# Mutating a minibinder against a Cyanobium pili assembly chaperone

The target is a putative Gram-negative pili assembly chaperone from an unclassified Cyanobium, possibly a single domain of it.

Target sequence: MGSERPCVSLCSESLLGSLCREADRLWQRCRSLAGALERCMDPHLRARLSAELADLQRRRGELERLARAWHRRGGLDPLLLAFLAEISSRSIGRGVGEAL

Starting binder: SEEKREIIRLLLEYLQAKLEEKRGLAGSRSYRFIRKNLRRIERKLKDPNISDERMERMLEALSLIDETFDRWIDEDAQ

Predicted structure:
């Protein structure tokens, strides 16, 4: 039998797991936008990138607050809640606020 | 089930080995978070009465670690 990652196809995805994956995708997109902003010279494009980044950061903040509220309420898996909170609070880049 | 427990053991061992290869980054936030959660899962797996539902959530957590491992470690290395 192969010993590679067989469990992914055998594991059902929970709602909380789905949110963790969404949070990871948001983080990756925020990182991409922050990187683009650091290299962008066009003020009109910078304004558009900044607006999109702010929208995504608001969504990440919502997910982090949701994770904390669910943790306080109890009854949901603590491992996945820890993941949701961790992903949603991860830095999107060094000196993003400093590189204005 | 015992089959599910064995799958968890195999995936856990795989991820612990990957983490050991990245020991030079032990100060990073991602490394510490992954290590903490792998150790937590390892301890929970020692409970002979662990429910199938809890094991499903452990598998899901390990799958998330596996999917995110390289991205998270690479980001901290920058």
């Amino acid at each position: 039998m192969g010993s590679e990652r067989p469990c992914v196809s055998l594991c059902s995805e929970s709602l909380l797991g789905s949110l963790c994956r969404e949070a990871d995708r948001l983080w990756q997109r925020c990182r991409s936008l922050a990187g683009a902003l650091e290299r962008c010279m066009d003020p009109h494009l910078r304004a558009r990138l900044s607006a999109e980044l702010a929208d995504l950061q608001r969504r990440r903040g919502e997910l982090e607050r949701l994770a904390r509220a669910w943790h306080r309420r109890g009854g949901l898996d603590p491992l996945l809640l820890a993941f949701l909170a961790e992903i949603s609070s991860r830095s999107i880049g060094r000196g993003v606020g400093e590189a204005l | 089930s015992e089959e599910k427990r064995e799958i968890i053991r195999l995936l856990l061992e795989y991820l612990q080995a990957k983490l050991e290869e990245k020991r030079g980054l032990a100060g990073s936030r991602s490394y510490r978070f992954i290590r903490k959660n792998l150790r937590r899962i390892e301890r929970k797996l020692k409970d002979p009465n662990i429910s199938d539902e809890r094991m499903e959530r452990m598998l899901e957590a390990l799958s998330l670690i596996d999917e995110t491992f390289d991205r998270w470690i690479d980001e901290d290395a920058q």

All structures and binding effects here are computed, not measured.

## 1. R57S

How does binding shift, if at all, with the binder mutation R57S?

Prediction: It stays about level.

In binder helix 3, R57 rests against target D77, and serine hydrogen-bonds to that aspartate instead. One contact may simply substitute for the other. The starting design remains the baseline.

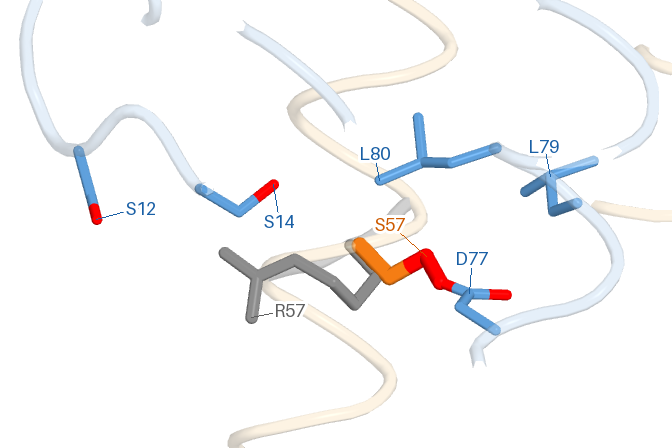
R57S near target S14, D77 and L79, with the old side chain gray, the new one orange and target residues blue. In every panel, a dashed line is a polar contact in that particular model; the description keeps to bonds found in a majority of the models.

## 2. F33I/D66E

What impact does F33I/D66E have on binding strength?

Prediction: Binding strength falls sharply.

F33, in binder helix 2, lies against target A82, F83 and E86, while isoleucine keeps only E86. In helix 3, D66 loses its salt bridge to target R5 on becoming glutamate. Binder R29 also loses its hydrogen bond to target S89. Either mutation could be responsible, and both are dropped.

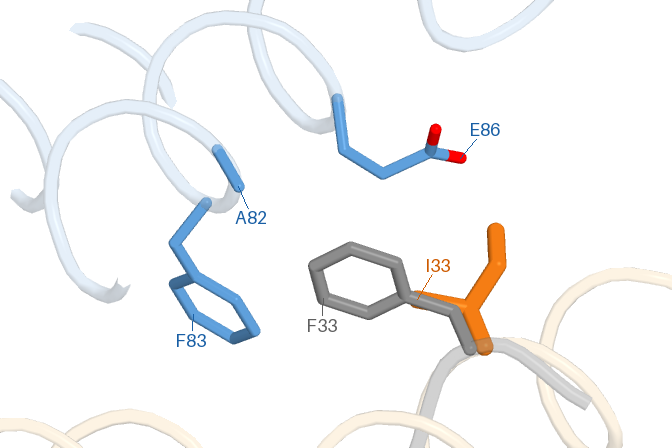
F33I beside target A82, F83 and E86.

## 3. E75A

True or false: would E75A boost affinity?

Prediction: True, affinity goes up.

Near the end of binder helix 3, E75 touches target W27 and forms a salt bridge with target R31. Alanine retains only W27, so the contacts do not explain the gain. Perhaps the exposed ion pair is worth little, and a small, helix-favoring side chain suits the tryptophan better. E75A joins the baseline.

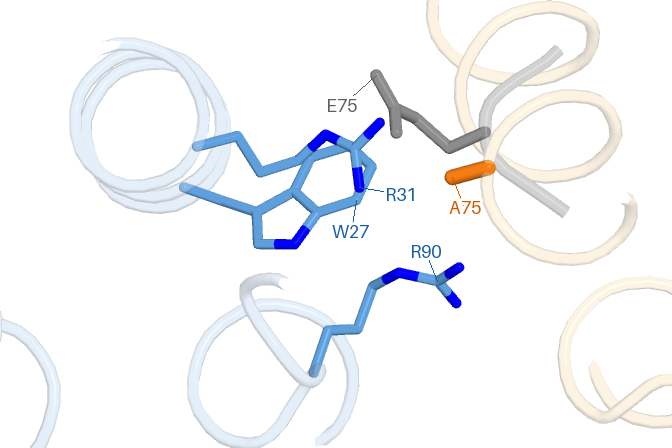
E75A with target W27, R31 and R90.

## 4. L10R

Is the L10R mutant better, worse or tied?

Prediction: Better.

Neither leucine nor arginine at this position in binder helix 1 makes lasting contact with the target. Any benefit is presumably indirect, perhaps through the binder's own fold or surface charge. The baseline now carries L10R and E75A.

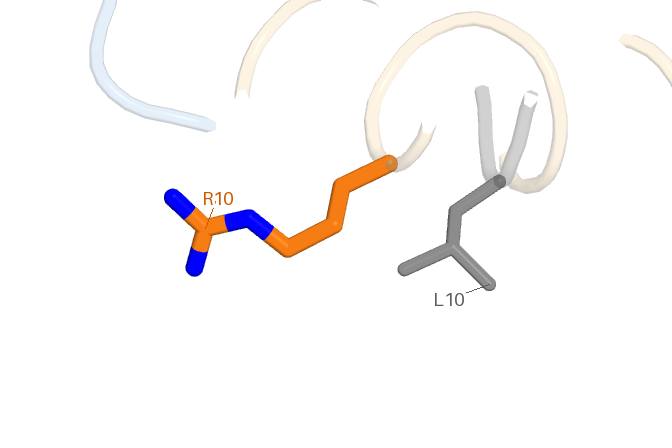
L10R, with no target residue close enough to show.

## 5. L64Y

What is the effect of L64Y on binding?

Prediction: Negative.

From binder helix 3, L64 nestles against target C20, R21 and F83. Tyrosine keeps F83 but trades the others for D24 and I87. This suggests that the larger, polar-tipped ring cannot settle where leucine fits. The baseline keeps L64.

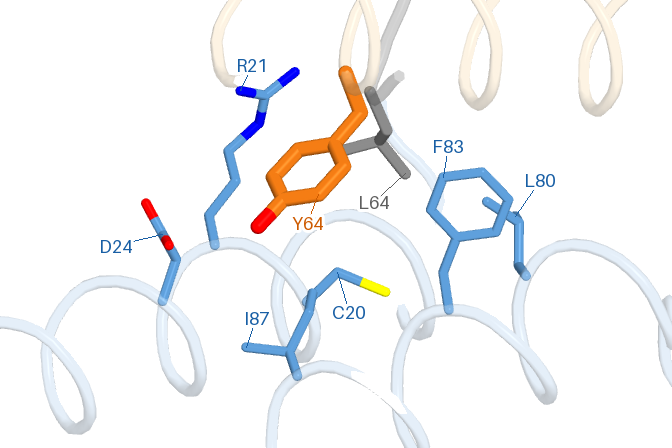
L64Y among target C20, R21, D24, F83 and I87.

## 6. M58L/R71K

Does binding shift with M58L/R71K?

Prediction: It hardly moves.

Both sit in binder helix 3. Position 58 only grazes target L79 with either side chain. K71 preserves arginine's salt bridge to target D24 and lies against target W27 and Q28, but loses the hydrogen bond to Q28. Keeping the positive charge may be enough. Neither mutation is adopted.

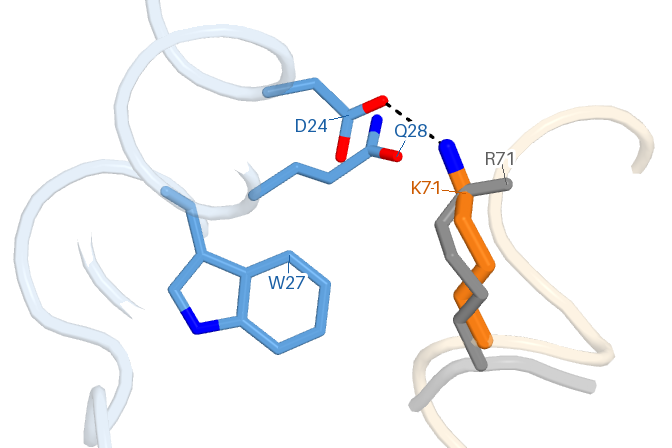
R71K facing target D24, W27 and Q28.

## 7. S63A

How does S63A affect binding strength?

Prediction: It is essentially unaffected.

S63, in binder helix 3, brushes target V8 and R21, and alanine brushes only R21. The hydroxyl appears to contribute little. The baseline is unchanged.

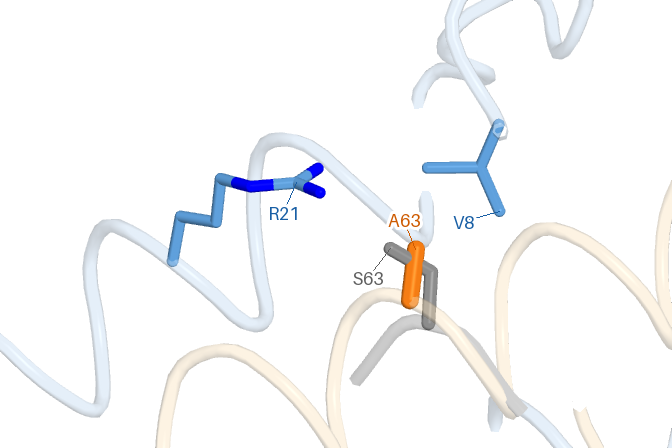
S63A near target V8 and R21.

## 8. F33I

True or false: would F33I alone raise affinity?

Prediction: False; affinity drops steeply.

Isoleucine gives up phenylalanine's close fit against target A82, F83 and E86, and merely skims target E86 and R90. Binder R29 again loses its hydrogen bond to target S89, and binder W72 loses contact with target E86. The ring seems to support the surrounding interface. F33I could thus account for mutant 2, though the effect of D66E alone remains unknown. F33 stays.

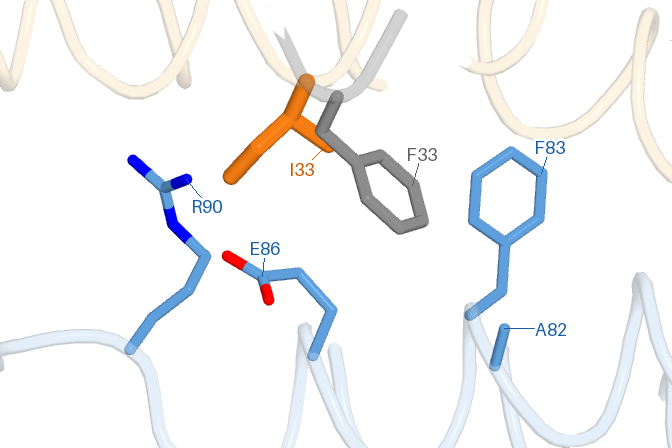
F33I with target A82, F83, E86 and R90.

## 9. Y14F

Is Y14F better, worse or a tie?

Prediction: A tie.

In binder helix 1, Y14 lies against target P6, while phenylalanine meets target E4 and R5. Either ring finds a place along this loop, so the hydroxyl looks dispensable. The baseline retains Y14.

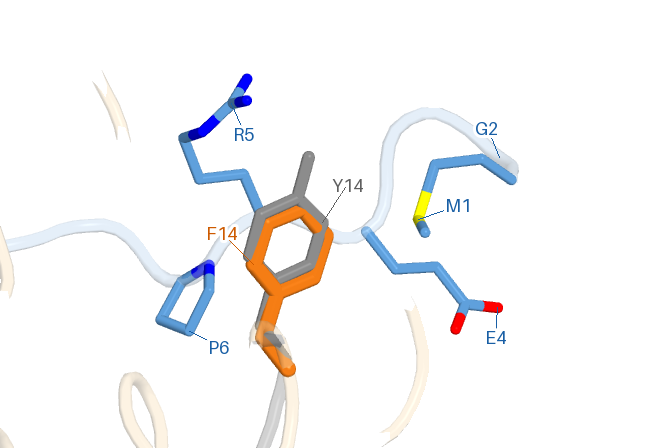
Y14F along target E4, R5 and P6.

## 10. F33L

What, in brief, does F33L do to binding?

Prediction: Its effect is strongly negative.

Leucine touches target E86 but loses A82 and F83. As with isoleucine, binder R29 parts from target S89, and binder W72 from target E86. Both aliphatic replacements fare poorly, which suggests that this surface needs the reach and flat face of a ring. F33 stays.

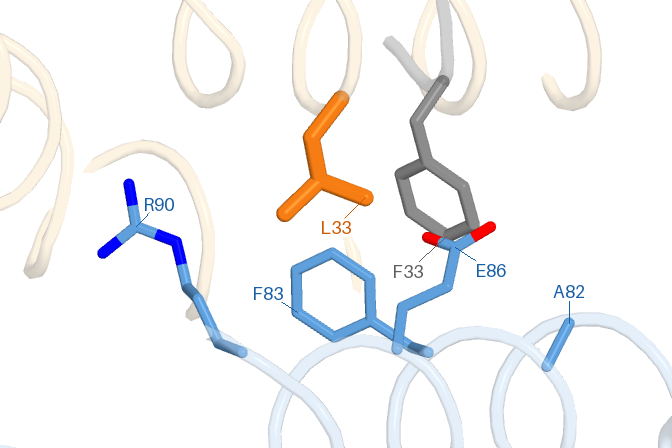
F33L with target A82, F83, E86 and R90.

## 11. L25M

Which way, if any, does L25M move binding?

Prediction: There is no clear shift.

Position 25 lies in a binder loop, where neither side chain engages the target consistently. A conservative swap here probably has little to disturb. The baseline stands.

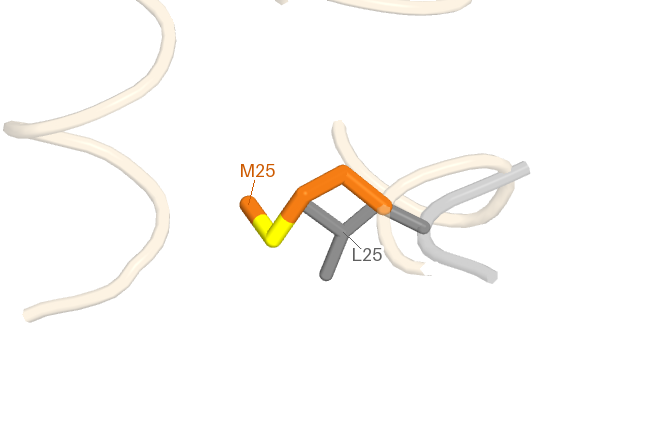
L25M, with no target residue near enough to draw.

## 12. L11S/E56K

What is the impact of L11S/E56K on binding strength?

Prediction: It remains about the same.

L11, in binder helix 1, rests on target P6, whereas serine only grazes target P6 and V8. In helix 3, E56 skims target C11 and S12, and lysine skims just C11. Losing hydrophobic bulk and reversing a charge are tolerated together, perhaps because these contacts are light. Neither is kept.

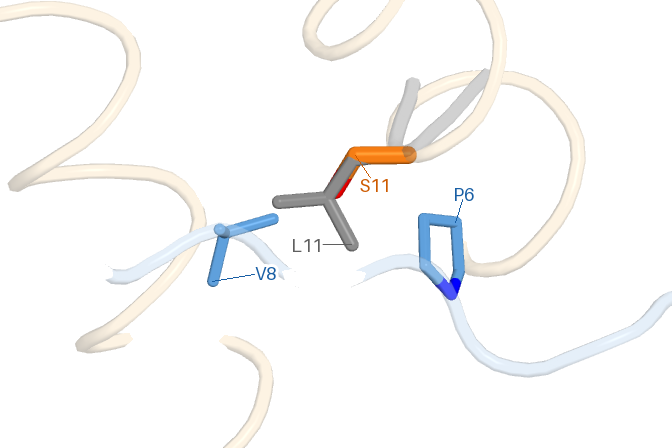
L11S near target P6 and V8.

## 13. E56T

True or false: would E56T boost affinity?

Prediction: False; affinity stays about level.

Threonine keeps a faint contact with target C11 and loses glutamate's equally faint one with target S12. Binder position 56 seems undemanding in this baseline, which keeps E56.

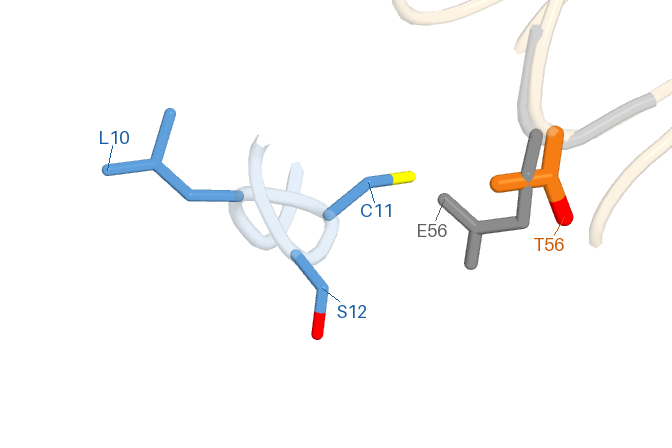
E56T beside target L10, C11 and S12.

## 14. E56D/E60L

Is E56D/E60L better, worse or tied?

Prediction: Worse.

The shorter D56 no longer holds any target contact. E60, also in binder helix 3, touches target C11 and L80 and hydrogen-bonds to target S14, including its backbone. Leucine cannot form these bonds and sits against target G17 and L80. Binder R57 gains a salt bridge to target E13, while binder L11 leaves target P6. A nonpolar group may suit this polar loop poorly, but neither mutation is isolated. Both are dropped.

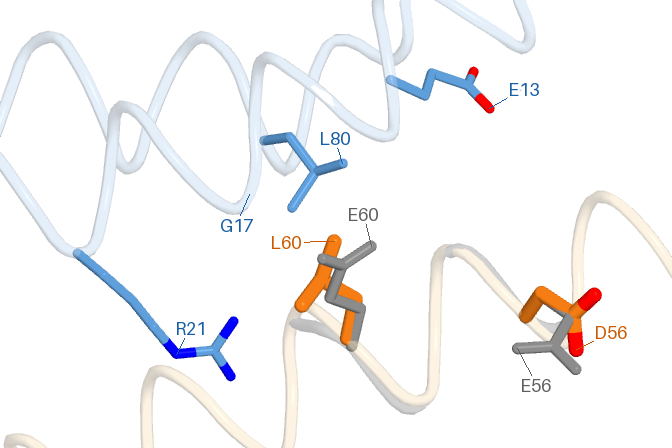
E60L and E56D near target E13, G17, R21 and L80, with the old binder overlaid on the new pose.

## 15. E60T

How does E60T affect binding?

Prediction: Neutral.

Threonine keeps target L80 but also forfeits the bonds to target S14, so their loss alone is unlikely to explain mutant 14. Rearrangements may compensate here: binder R57 forms a salt bridge with target D77 and binder A61 reaches target F83, though other contacts lapse. The baseline keeps E60.

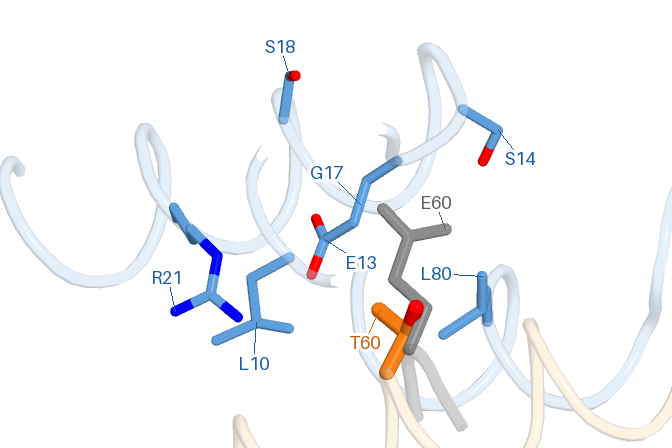
E60T near target E13, S14 and L80.

## 16. L11F/N37M

How does binding shift, if at all, with L11F/N37M?

Prediction: It shifts upward.

F11 extends leucine's contact with target P6 to V8 as well. In binder helix 2, N37 touches target F83, whereas methionine lies against target L79. Binder K44 also reaches L79, and binder E56 gains a hydrogen bond to target S12. Both mutations plausibly improve coverage of hydrophobic surface, but their shares cannot be separated. Both enter the baseline.

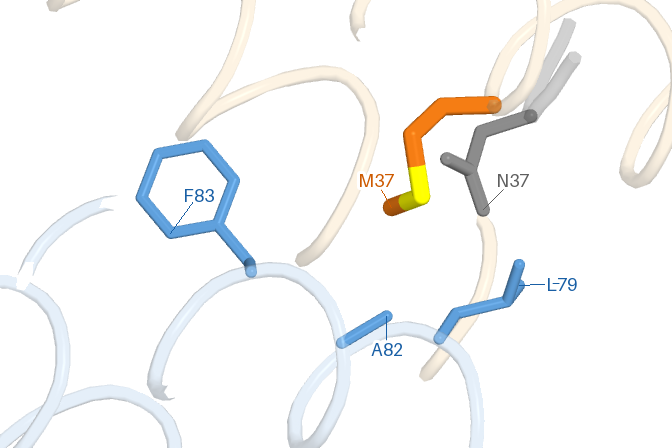
N37M beside target L79, A82 and F83.

## 17. K44Q

What impact does K44Q have on binding strength?

Prediction: It is largely unaffected.

K44, in binder helix 2, leans on target L79, which glutamine only brushes. Binder M37, R40, I41 and A61 also contact that leucine in the baseline, perhaps making the lysine dispensable. K44 is retained.

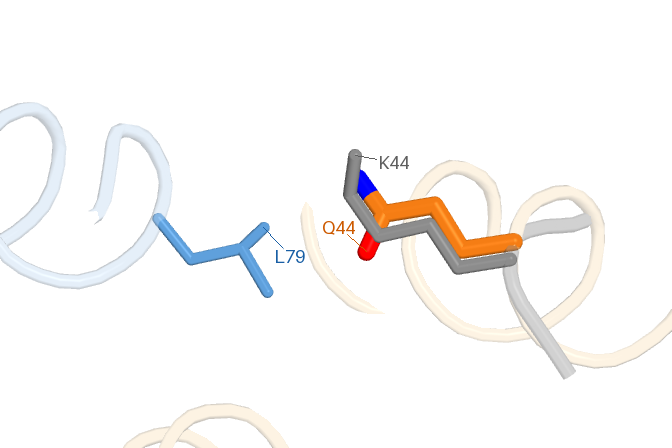
K44Q next to target L79.

## What this target wants from a binder

The best design carries L10R/L11F/N37M/E75A and is predicted to bind far better than the starting binder, with a confidently modelled interface.

Final binder: SEEKREIIRRFLEYLQAKLEEKRGLAGSRSYRFIRKMLRRIERKLKDPNISDERMERMLEALSLIDETFDRWIDADAQ

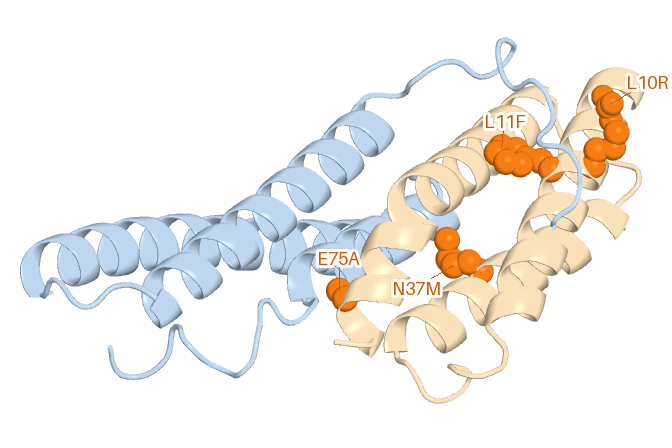
The final complex, with the target pale blue, the binder pale orange and side chains that differ from the start as orange spheres.

The predictions favor close hydrophobic coverage of the target helix bearing L79, A82 and F83. The clearest preferences are phenylalanine at binder position 33, over isoleucine or leucine, and leucine at 64, over tyrosine. Binder M37 and I41 cover target L79, while binder I65 and W72 meet target F83. Binder F11, favored together with M37, and an aromatic ring at 14 cover the target's N-terminal loop.

Modelled salt bridges join binder R29, D66, E67, R71 and D76 to target E86, R5, R21, D24 and R90, respectively. Most are not tested individually, and not every ion pair helps: alanine is favored over glutamate at binder position 75. Arginine is favored at 10 despite making no lasting target contact.

Binder positions 25, 44, 57 and 63 tolerate the substitutions tried, and threonine is accepted at 56 or 60. The predictions argue against combining E56D with E60L, placing tyrosine at 64 and, above all, removing the ring at 33.